Substitutions in a nanobody directed at a Zhenpiania hominis protein

A proline set among helical residues is the most distinctive feature of this site on the target, a pyridoxamine 5'-phosphate oxidase family protein from Zhenpiania hominis. The binder is a 120-residue nanobody (VHH), numbered sequentially along its chain and not by an antibody scheme. All structures and binding effects described here are computed and would need experimental confirmation.

Target sequence (possibly one domain of the protein): MDEIMEFLKECKTSFVATCGGDQPYVRPQGFSMIYNGSLCFCTADEKATSKELKANPNVEISAANGTKFIRIRGKAEFQGQDAAEKALEMMPQLAQMVRPGKFEIFAVKGGTAVIADLTTGESKTIAL

Starting binder sequence: QVQLQESGGGLVQAGGSLRLSCAASGRTDNILFMAWFRQTPGKEREFVAAIIWSNGNPLYADSVKGRLTISRGNAKNTVSLQMNVLKPDDTAVYYCAAFQRLGDRYYLYWGQGTQVTVSS

Predicted complex (target, then binder):
Amino acid sequence: MDEIMEFLKECKTSFVATCGGDQPYVRPQGFSMIYNGSLCFCTADEKATSKELKANPNVEISAANGTKFIRIRGKAEFQGQDAAEKALEMMPQLAQMVRPGKFEIFAVKGGTAVIADLTTGESKTIAL
Amino acid sequence: QVQLQESGGGLVQAGGSLRLSCAASGRTDNILFMAWFRQTPGKEREFVAAIIWSNGNPLYADSVKGRLTISRGNAKNTVSLQMNVLKPDDTAVYYCAAFQRLGDRYYLYWGQGTQVTVSS
Repeated sequence: MDEIMEFLKECKTSFVATCGGDQPYVRPQGFSMIYNGSLCFCTADEKATSKELKANPNVEISAANGTKFIRIRGKAEFQGQDAAEKALEMMPQLAQMVRPGKFEIFAVKGGTAVIADLTTGESKTIAL
Repeated sequence: QVQLQESGGGLVQAGGSLRLSCAASGRTDNILFMAWFRQTPGKEREFVAAIIWSNGNPLYADSVKGRLTISRGNAKNTVSLQMNVLKPDDTAVYYCAAFQRLGDRYYLYWGQGTQVTVSS
């Protein structure tokens, strides 16, 4: 978990892939945290990402820095208000995205994170 | 609803100091944090500092660490921003913000802003 978080912080921006029926969607985002042992990301209930994940929880997050990249694959599990309040205390700037609606946190569970280096061919798989 | 009133802005020479204050009134229960943002013409509002209401812990943007200090004021639901060693870059409209949870919804309120002008 710490290695995943360190890599995501180095990349600054990561990309969240969701399904809208048969259509894939990919959107940038910049927040992550470990909450109750799970890797978590944010959205808001009025956003398409939230609606897509509620209809189909399959999710992948990817980011790259130099020759290294990460792929985080699993299912979204929406968390309660305690997670949302923790995220906002870590990064008050997120408050600007909640208008109008609910700020939401989802955990990525039941999957894996793969960190790989394109130049060496090395990879590491971490269970979520 | 929360209403926010800033005060303490003005004109100051580079290297000088100002103290901004913000008072929240109205329905102020369950405020999670209060914060300062700033905005120059043609740019989006930039986070400056926040204070977490439950524990008093401050957070700062990197650009202002060591020069600006956010604290709770003596009056209920008041925050202050002490601004030291001011630079022309600090010239902006400074907005107070309050973030409140009511039920399962979150609300962000803004003051009307106070102008800070730092002359060289």

The proline, target P92, lies among nonpolar L88, A95 and V98, with acidic D82, E85 and E89 earlier in the chain. Binder F33, A50 and L59 initially surround it, while the binder's CDR3 loop reaches target residues from Q81 to F103. Each mutant is made from the working design, the best so far, and compared with it. All substitutions are in the binder.

1. The predicted effect of L59→H + G103→Y on binding is essentially nil. In CDR2, histidine keeps the leucine's contact with target P92, adds M90 and hydrogen-bonds to the backbone of E89. In CDR3, tyrosine loses the glycine's backbone hydrogen bond to target Q81 and finds no lasting partner. Gain and loss may cancel, and neither substitution is kept.

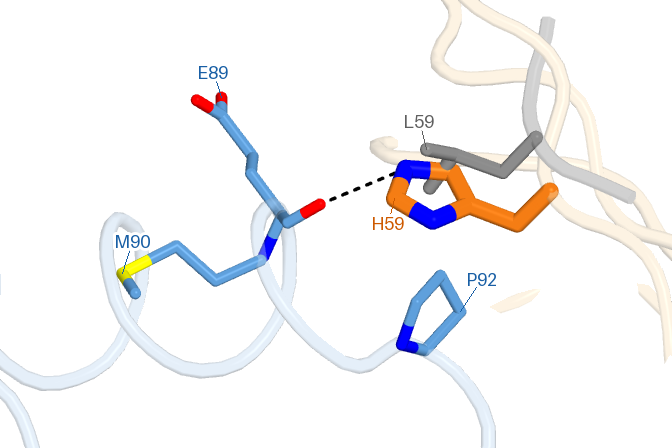
L59→H beside target E89, M90 and P92, with the old side chain gray, the new one orange and target residues blue. Throughout, dashed lines are the polar contacts of just the one model drawn; the text follows the consensus of the predictions, so the two can differ.

2. By the model's reckoning, Y106→F is a stronger binder than the working design. This CDR3 ring stays against target E85 and L88 but exchanges F103 for A84. Nearby, binder R101 gains a salt bridge to target D82 and loses its hydrogen bond to Q81, while binder D104 settles against Q81 and releases K102. A ring without a hydroxyl probably suits this partly nonpolar surface better. The mutant becomes the working design.

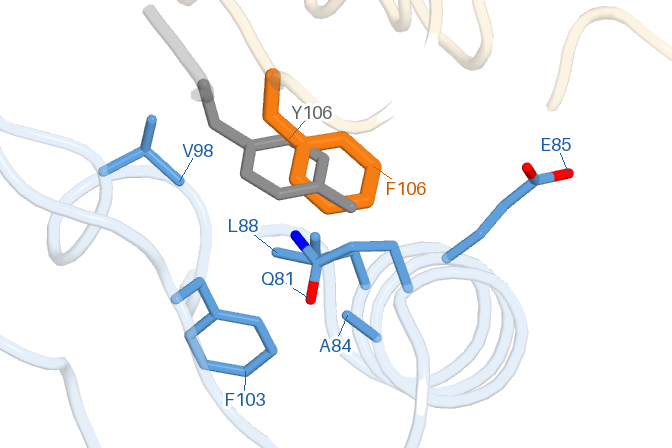
Y106→F with target Q81, A84, E85, L88, V98 and F103.

3. With F33→Y + D104→S, the modelled association deteriorates sharply, and the binder can no longer be placed reliably. F33, in CDR1, had rested against target L88 and P92, where an added hydroxyl may be hard to accommodate. D104 had lain against target Q81 with a backbone hydrogen bond. Either substitution could be responsible, and both are dropped.

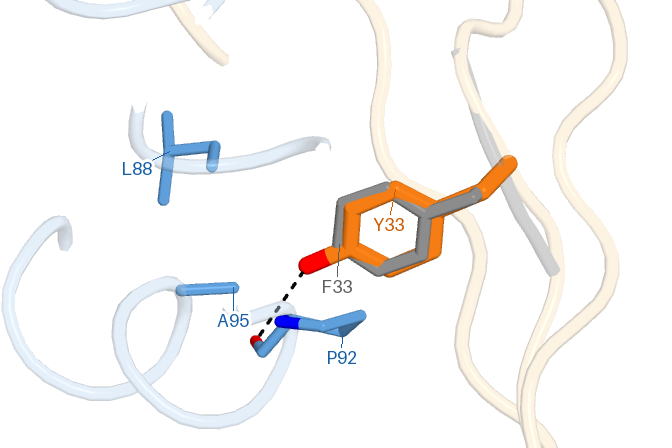
F33→Y with target L88, P92 and A95.

4. R101→H + L108→S is predicted to reduce affinity greatly, leaving no dependable model of the complex. Both sites are in CDR3, where R101 had formed salt bridges with target D82 and E85, and L108 had covered A95. Histidine is shorter than arginine and mostly uncharged, and serine offers little nonpolar surface, so both losses are plausible causes. The working design stands.

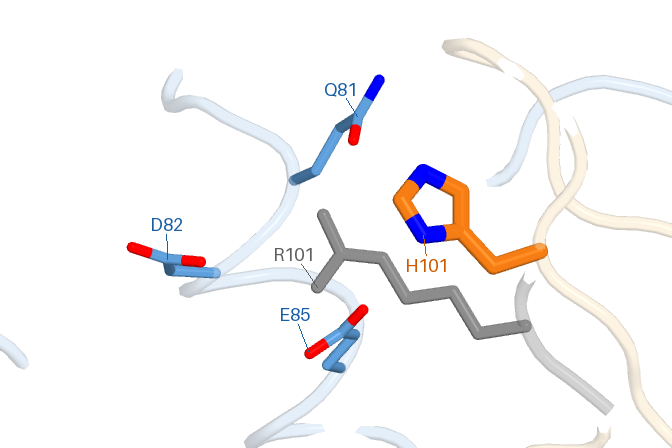
R101→H with target Q81, D82 and E85.

5. The N30→G mutant's computed grip is about as tight as before. This CDR1 position makes no persistent contact with the target as either residue, which probably explains the indifference. N30 is retained.

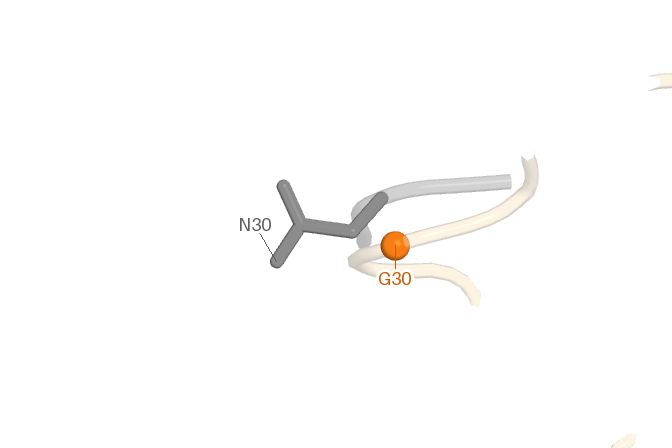
N30→G, with no target residue near enough to be drawn.

6. The next mutant carries F99→V + R101→Y, and the predicted outcome is a steep decline, with the binding geometry left uncertain. F99, in CDR3, had spanned target L88, A95 and V98, which valine may be too short to reach. Tyrosine cannot replace the arginine's salt bridges to target D82 and E85. The effects cannot be separated, and neither substitution is kept.

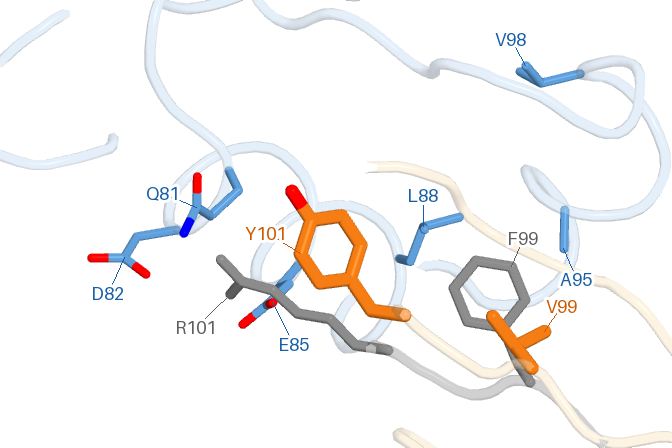
F99→V + R101→Y with target Q81, D82, E85, L88, A95 and V98.

7. What R101→E + F106→V does to modelled binding is reduce it severely, and no credible arrangement emerges. Glutamate would bring negative charge to target D82 and E85, where arginine had supplied the complement. Valine also removes the ring that lay across target A84, E85 and L88. Repulsion and lost packing may both contribute, and the mutant is set aside.

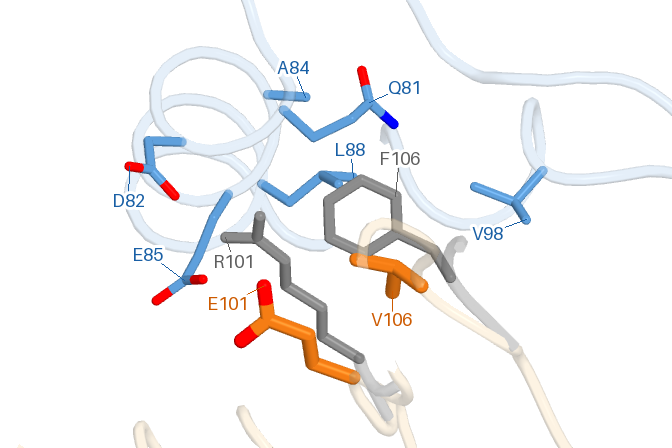
R101→E + F106→V laid onto the earlier design's pose, with target Q81, D82, A84, E85, L88 and V98.

8. In the model, L32→V + S54→R binds more strongly than the working design. Valine in CDR1 keeps the leucine's contact with target E85 and adds E89. In CDR2, where serine only grazed E89, arginine lies along it and forms a salt bridge, although it also approaches the positive target K86. Fuller engagement of E89 may outweigh that repulsion, but the credit cannot be divided here. Both substitutions are carried forward.

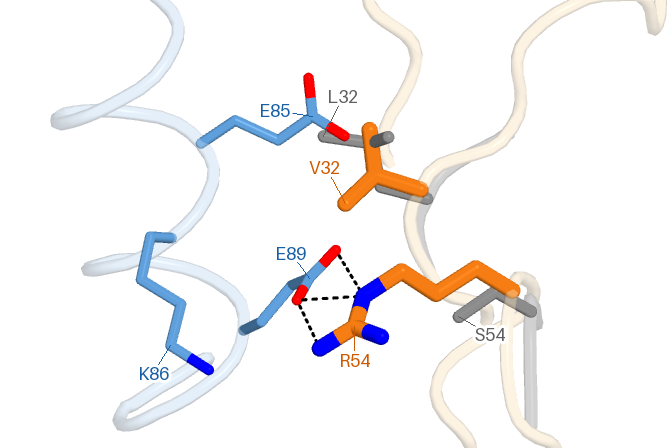
L32→V + S54→R with target E85, K86 and E89.

9. With A50→V + R101→K, the predicted association weakens drastically, and the binder's position becomes unclear. A50, in CDR2, had sat against target P92, where valine might crowd the ring. Lysine preserves the charge at 101 but lacks the broad guanidinium group that bridged target D82 and E85. Charge alone may be insufficient, though the valine could equally be at fault. Neither is adopted.

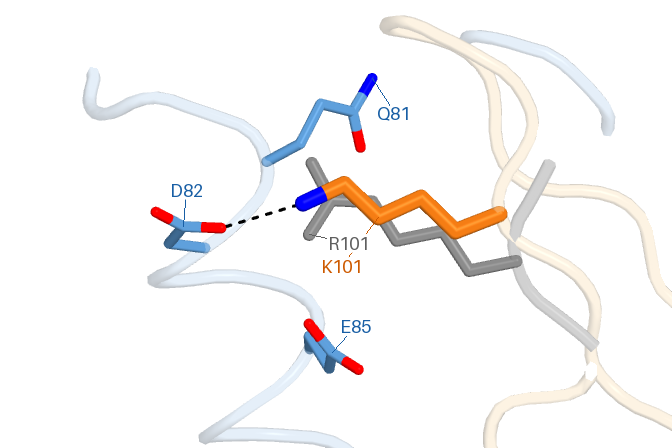
R101→K with target Q81, D82 and E85.

10. I52→Y + R101→Y is computed to lower affinity heavily, again without a trustworthy complex. I52, in CDR2, had leaned against target E89, and a tyrosine there needs more room. The salt bridges of R101 are forfeited as in mutant 6, which suggests a shared cause without proving it. The working design is unchanged.

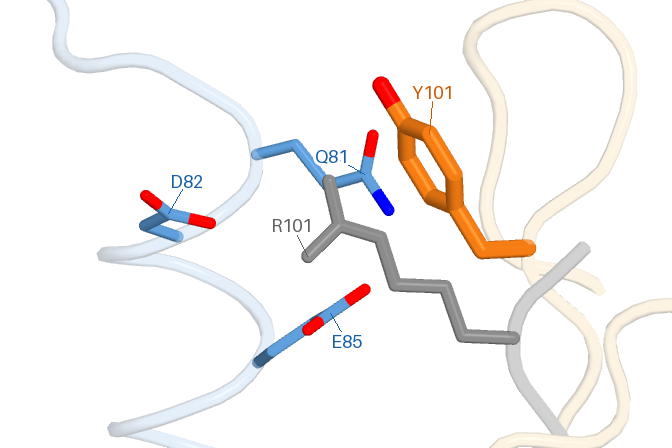
R101→Y with target Q81, D82 and E85.

11. The L59→Y + R101→Q mutant's predicted grip is far looser than before, and its placement is unresolved. L59 had bordered target P92, and a ring was accommodated there in mutant 1, albeit a smaller one. Glutamine can donate hydrogen bonds but has no charge to offer target D82 and E85, making it the likelier culprit. Both substitutions are discarded.

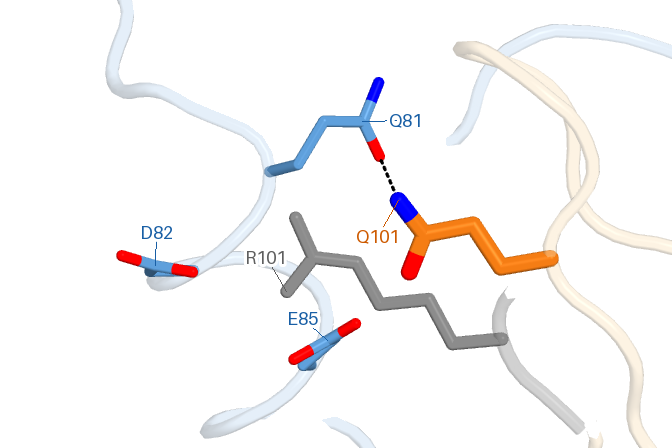
R101→Q with target Q81, D82 and E85.

12. D104→N is introduced alone, and the computed outcome is no appreciable change. Asparagine lies against target Q81 as aspartate did and keeps the backbone hydrogen bond. The negative charge thus appears dispensable in this design, but D104 stays.

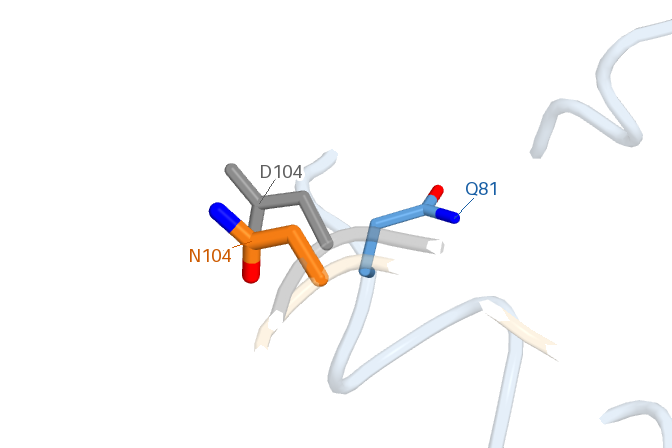
D104→N with target Q81.

13. The predicted effect of F33→W + F99→L is a large improvement in binding. Tryptophan keeps the phenylalanine's contacts with target P92 and A95 and now hydrogen-bonds to the backbone of L88, presumably through its indole NH. Leucine at 99 retains target L88 but relinquishes A95 and V98. Contacts of binder F37 with target Q96 and binder A50 with P92 lapse, as does the close packing of binder R54 against E89. The smaller leucine may make room for the larger indole, although neither substitution is tested alone. The pair enters the working design.

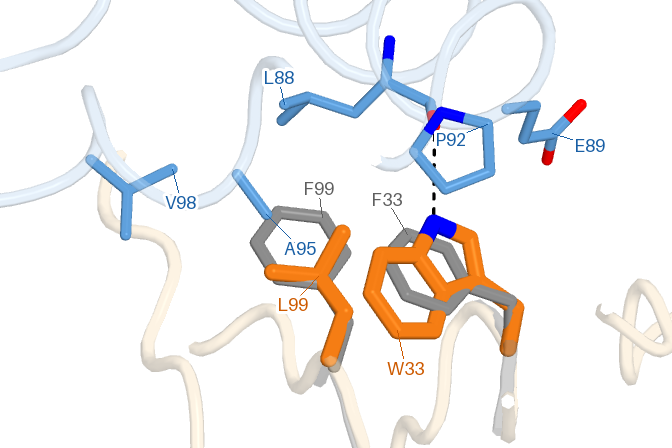
F33→W + F99→L with target L88, E89, P92, A95 and V98.

14. By the model's estimate, W33→N + G56→N is a weaker binder than the working design. Asparagine at 33 only brushes target L88 and P92, losing the backbone hydrogen bond and the contact with A95. Binder A50 and L99 pick up P92 and A95, respectively, apparently without compensating. Position 56, in CDR2, has no stable target contact either way, so the missing indole is the more probable cause. The mutant is not kept.

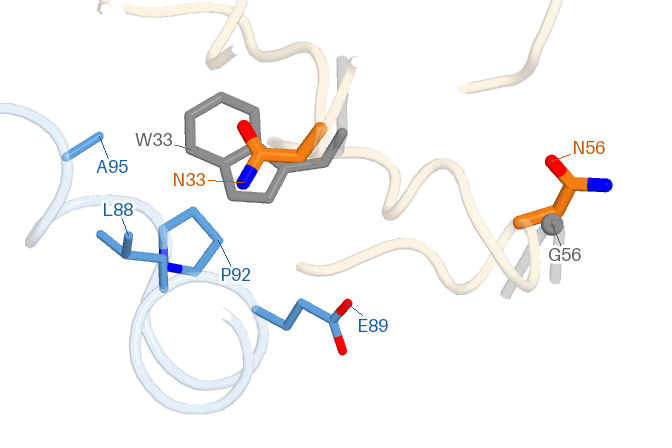
W33→N + G56→N with target L88, E89, P92 and A95.

15. With F106→L, the modelled association deteriorates. Leucine still meets target A84 and E85 but no longer reaches L88 or V98. Binder D104 also loses its hold on target Q81, while framework R45 gains a backbone hydrogen bond to Q96. Together with mutant 2, this suggests that the position needs both the reach and the nonpolar character of a phenyl ring. F106 remains.

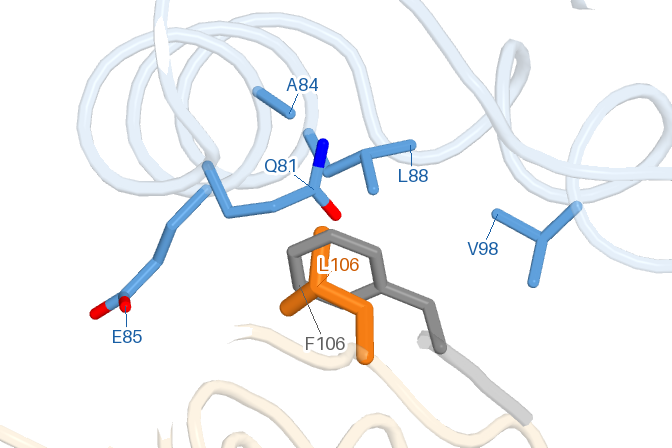
F106→L with target Q81, A84, E85, L88 and V98.

16. V32→L, a return to the starting residue, is predicted to reduce affinity. Leucine keeps target E85 but loses E89. The decline occurs even though binder W33 picks up E89 and binder R54 no longer sits close to target K86. This isolates a benefit of valine in the present design, perhaps from its compact shape, and V32 is kept.

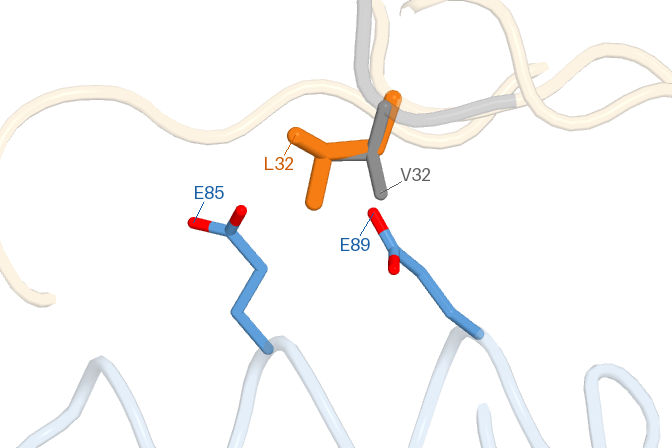
V32→L with target E85 and E89.

17. The V32→M + R101→L mutant's computed grip is looser than before. Methionine preserves the contacts with target E85 and E89, so those contacts do not explain the decline. Leucine at 101 touches E85 but loses Q81 and the salt bridges, and binder D104 also leaves Q81. New contacts of binder F37 and W110 with target Q96, and binder F106 with target F103, evidently do not compensate. Lost charge pairing is a likely contributor, and neither substitution is adopted.

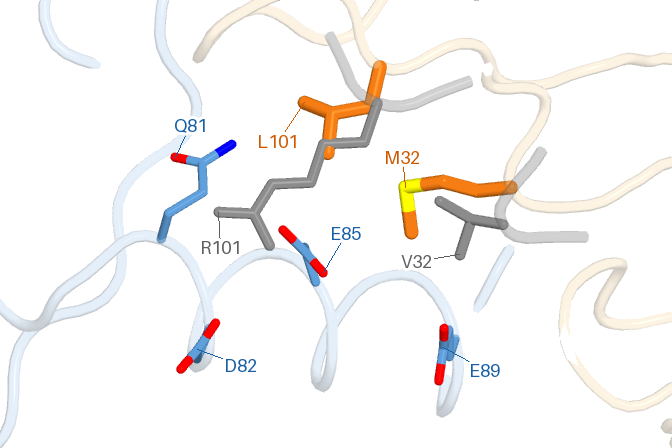
V32→M + R101→L with target Q81, D82, E85 and E89.

18. L99→P is made alone, and the predicted outcome is a marked decline. Proline loses the leucine's contact with target L88 and makes no steady one of its own. Binder R101 also loses its salt bridge to target E85, and binder D104 its side contact with Q81, while framework contacts shift toward Q96. Proline's constrained backbone may distort CDR3, spreading the damage beyond one side chain. L99 is retained.

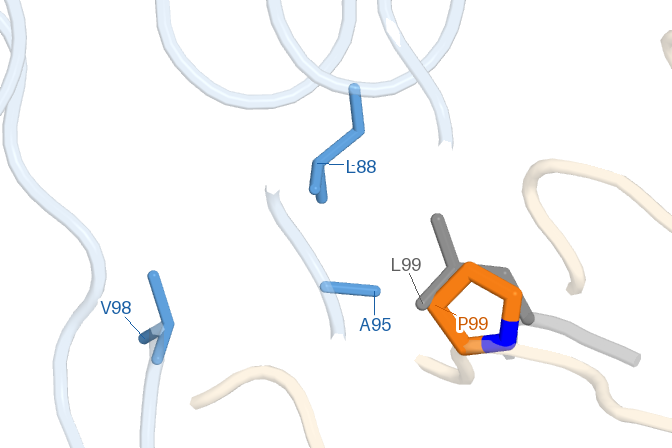
L99→P with target L88, A95 and V98.

The best design overall is mutant 13, which differs from the start by L32→V + F33→W + S54→R + F99→L + Y106→F. It is predicted to bind far better than the starting nanobody, and its interface is modelled with confidence.

Final binder sequence: QVQLQESGGGLVQAGGSLRLSCAASGRTDNIVWMAWFRQTPGKEREFVAAIIWRNGNPLYADSVKGRLTISRGNAKNTVSLQMNVLKPDDTAVYYCAALQRLGDRFYLYWGQGTQVTVSS

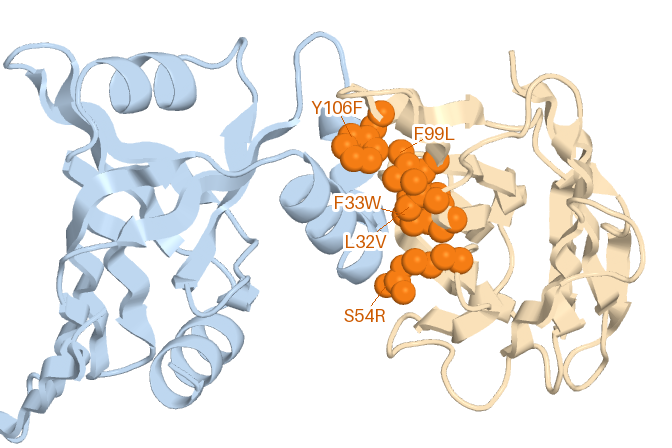
The whole final complex, with the target pale blue, the binder pale orange and side chains that differ from the start as orange spheres.

Against this target, the predictions favor nonpolar cover for the patch formed by L88, P92, A95 and V98. Binder W33 lies over P92 and A95 and hydrogen-bonds to the L88 backbone, accompanied by leucine at 99 and phenylalanine at 106. Binder F47 and L59 flank P92, while F37 meets Q93 and L108 meets A95 and Q96.

Along the acidic edge, the predictions favor arginine at binder 101 for target D82 and E85. Every mutant replacing it fares worse, although each also carries a second substitution. Target E89 is served by a compact valine at 32, isoleucine at 52 and arginine at 54, whose separate contribution is untested. Binder D104 holds target Q81 through a backbone hydrogen bond and pairs with K102 in the final model, though asparagine serves about as well in an earlier design.

The clearest things to avoid, on these predictions, are proline at 99, leucine at 32, and leucine or tyrosine at 106. Paired substitutions also argue against a small polar residue at 33 and against giving up the arginine at 101.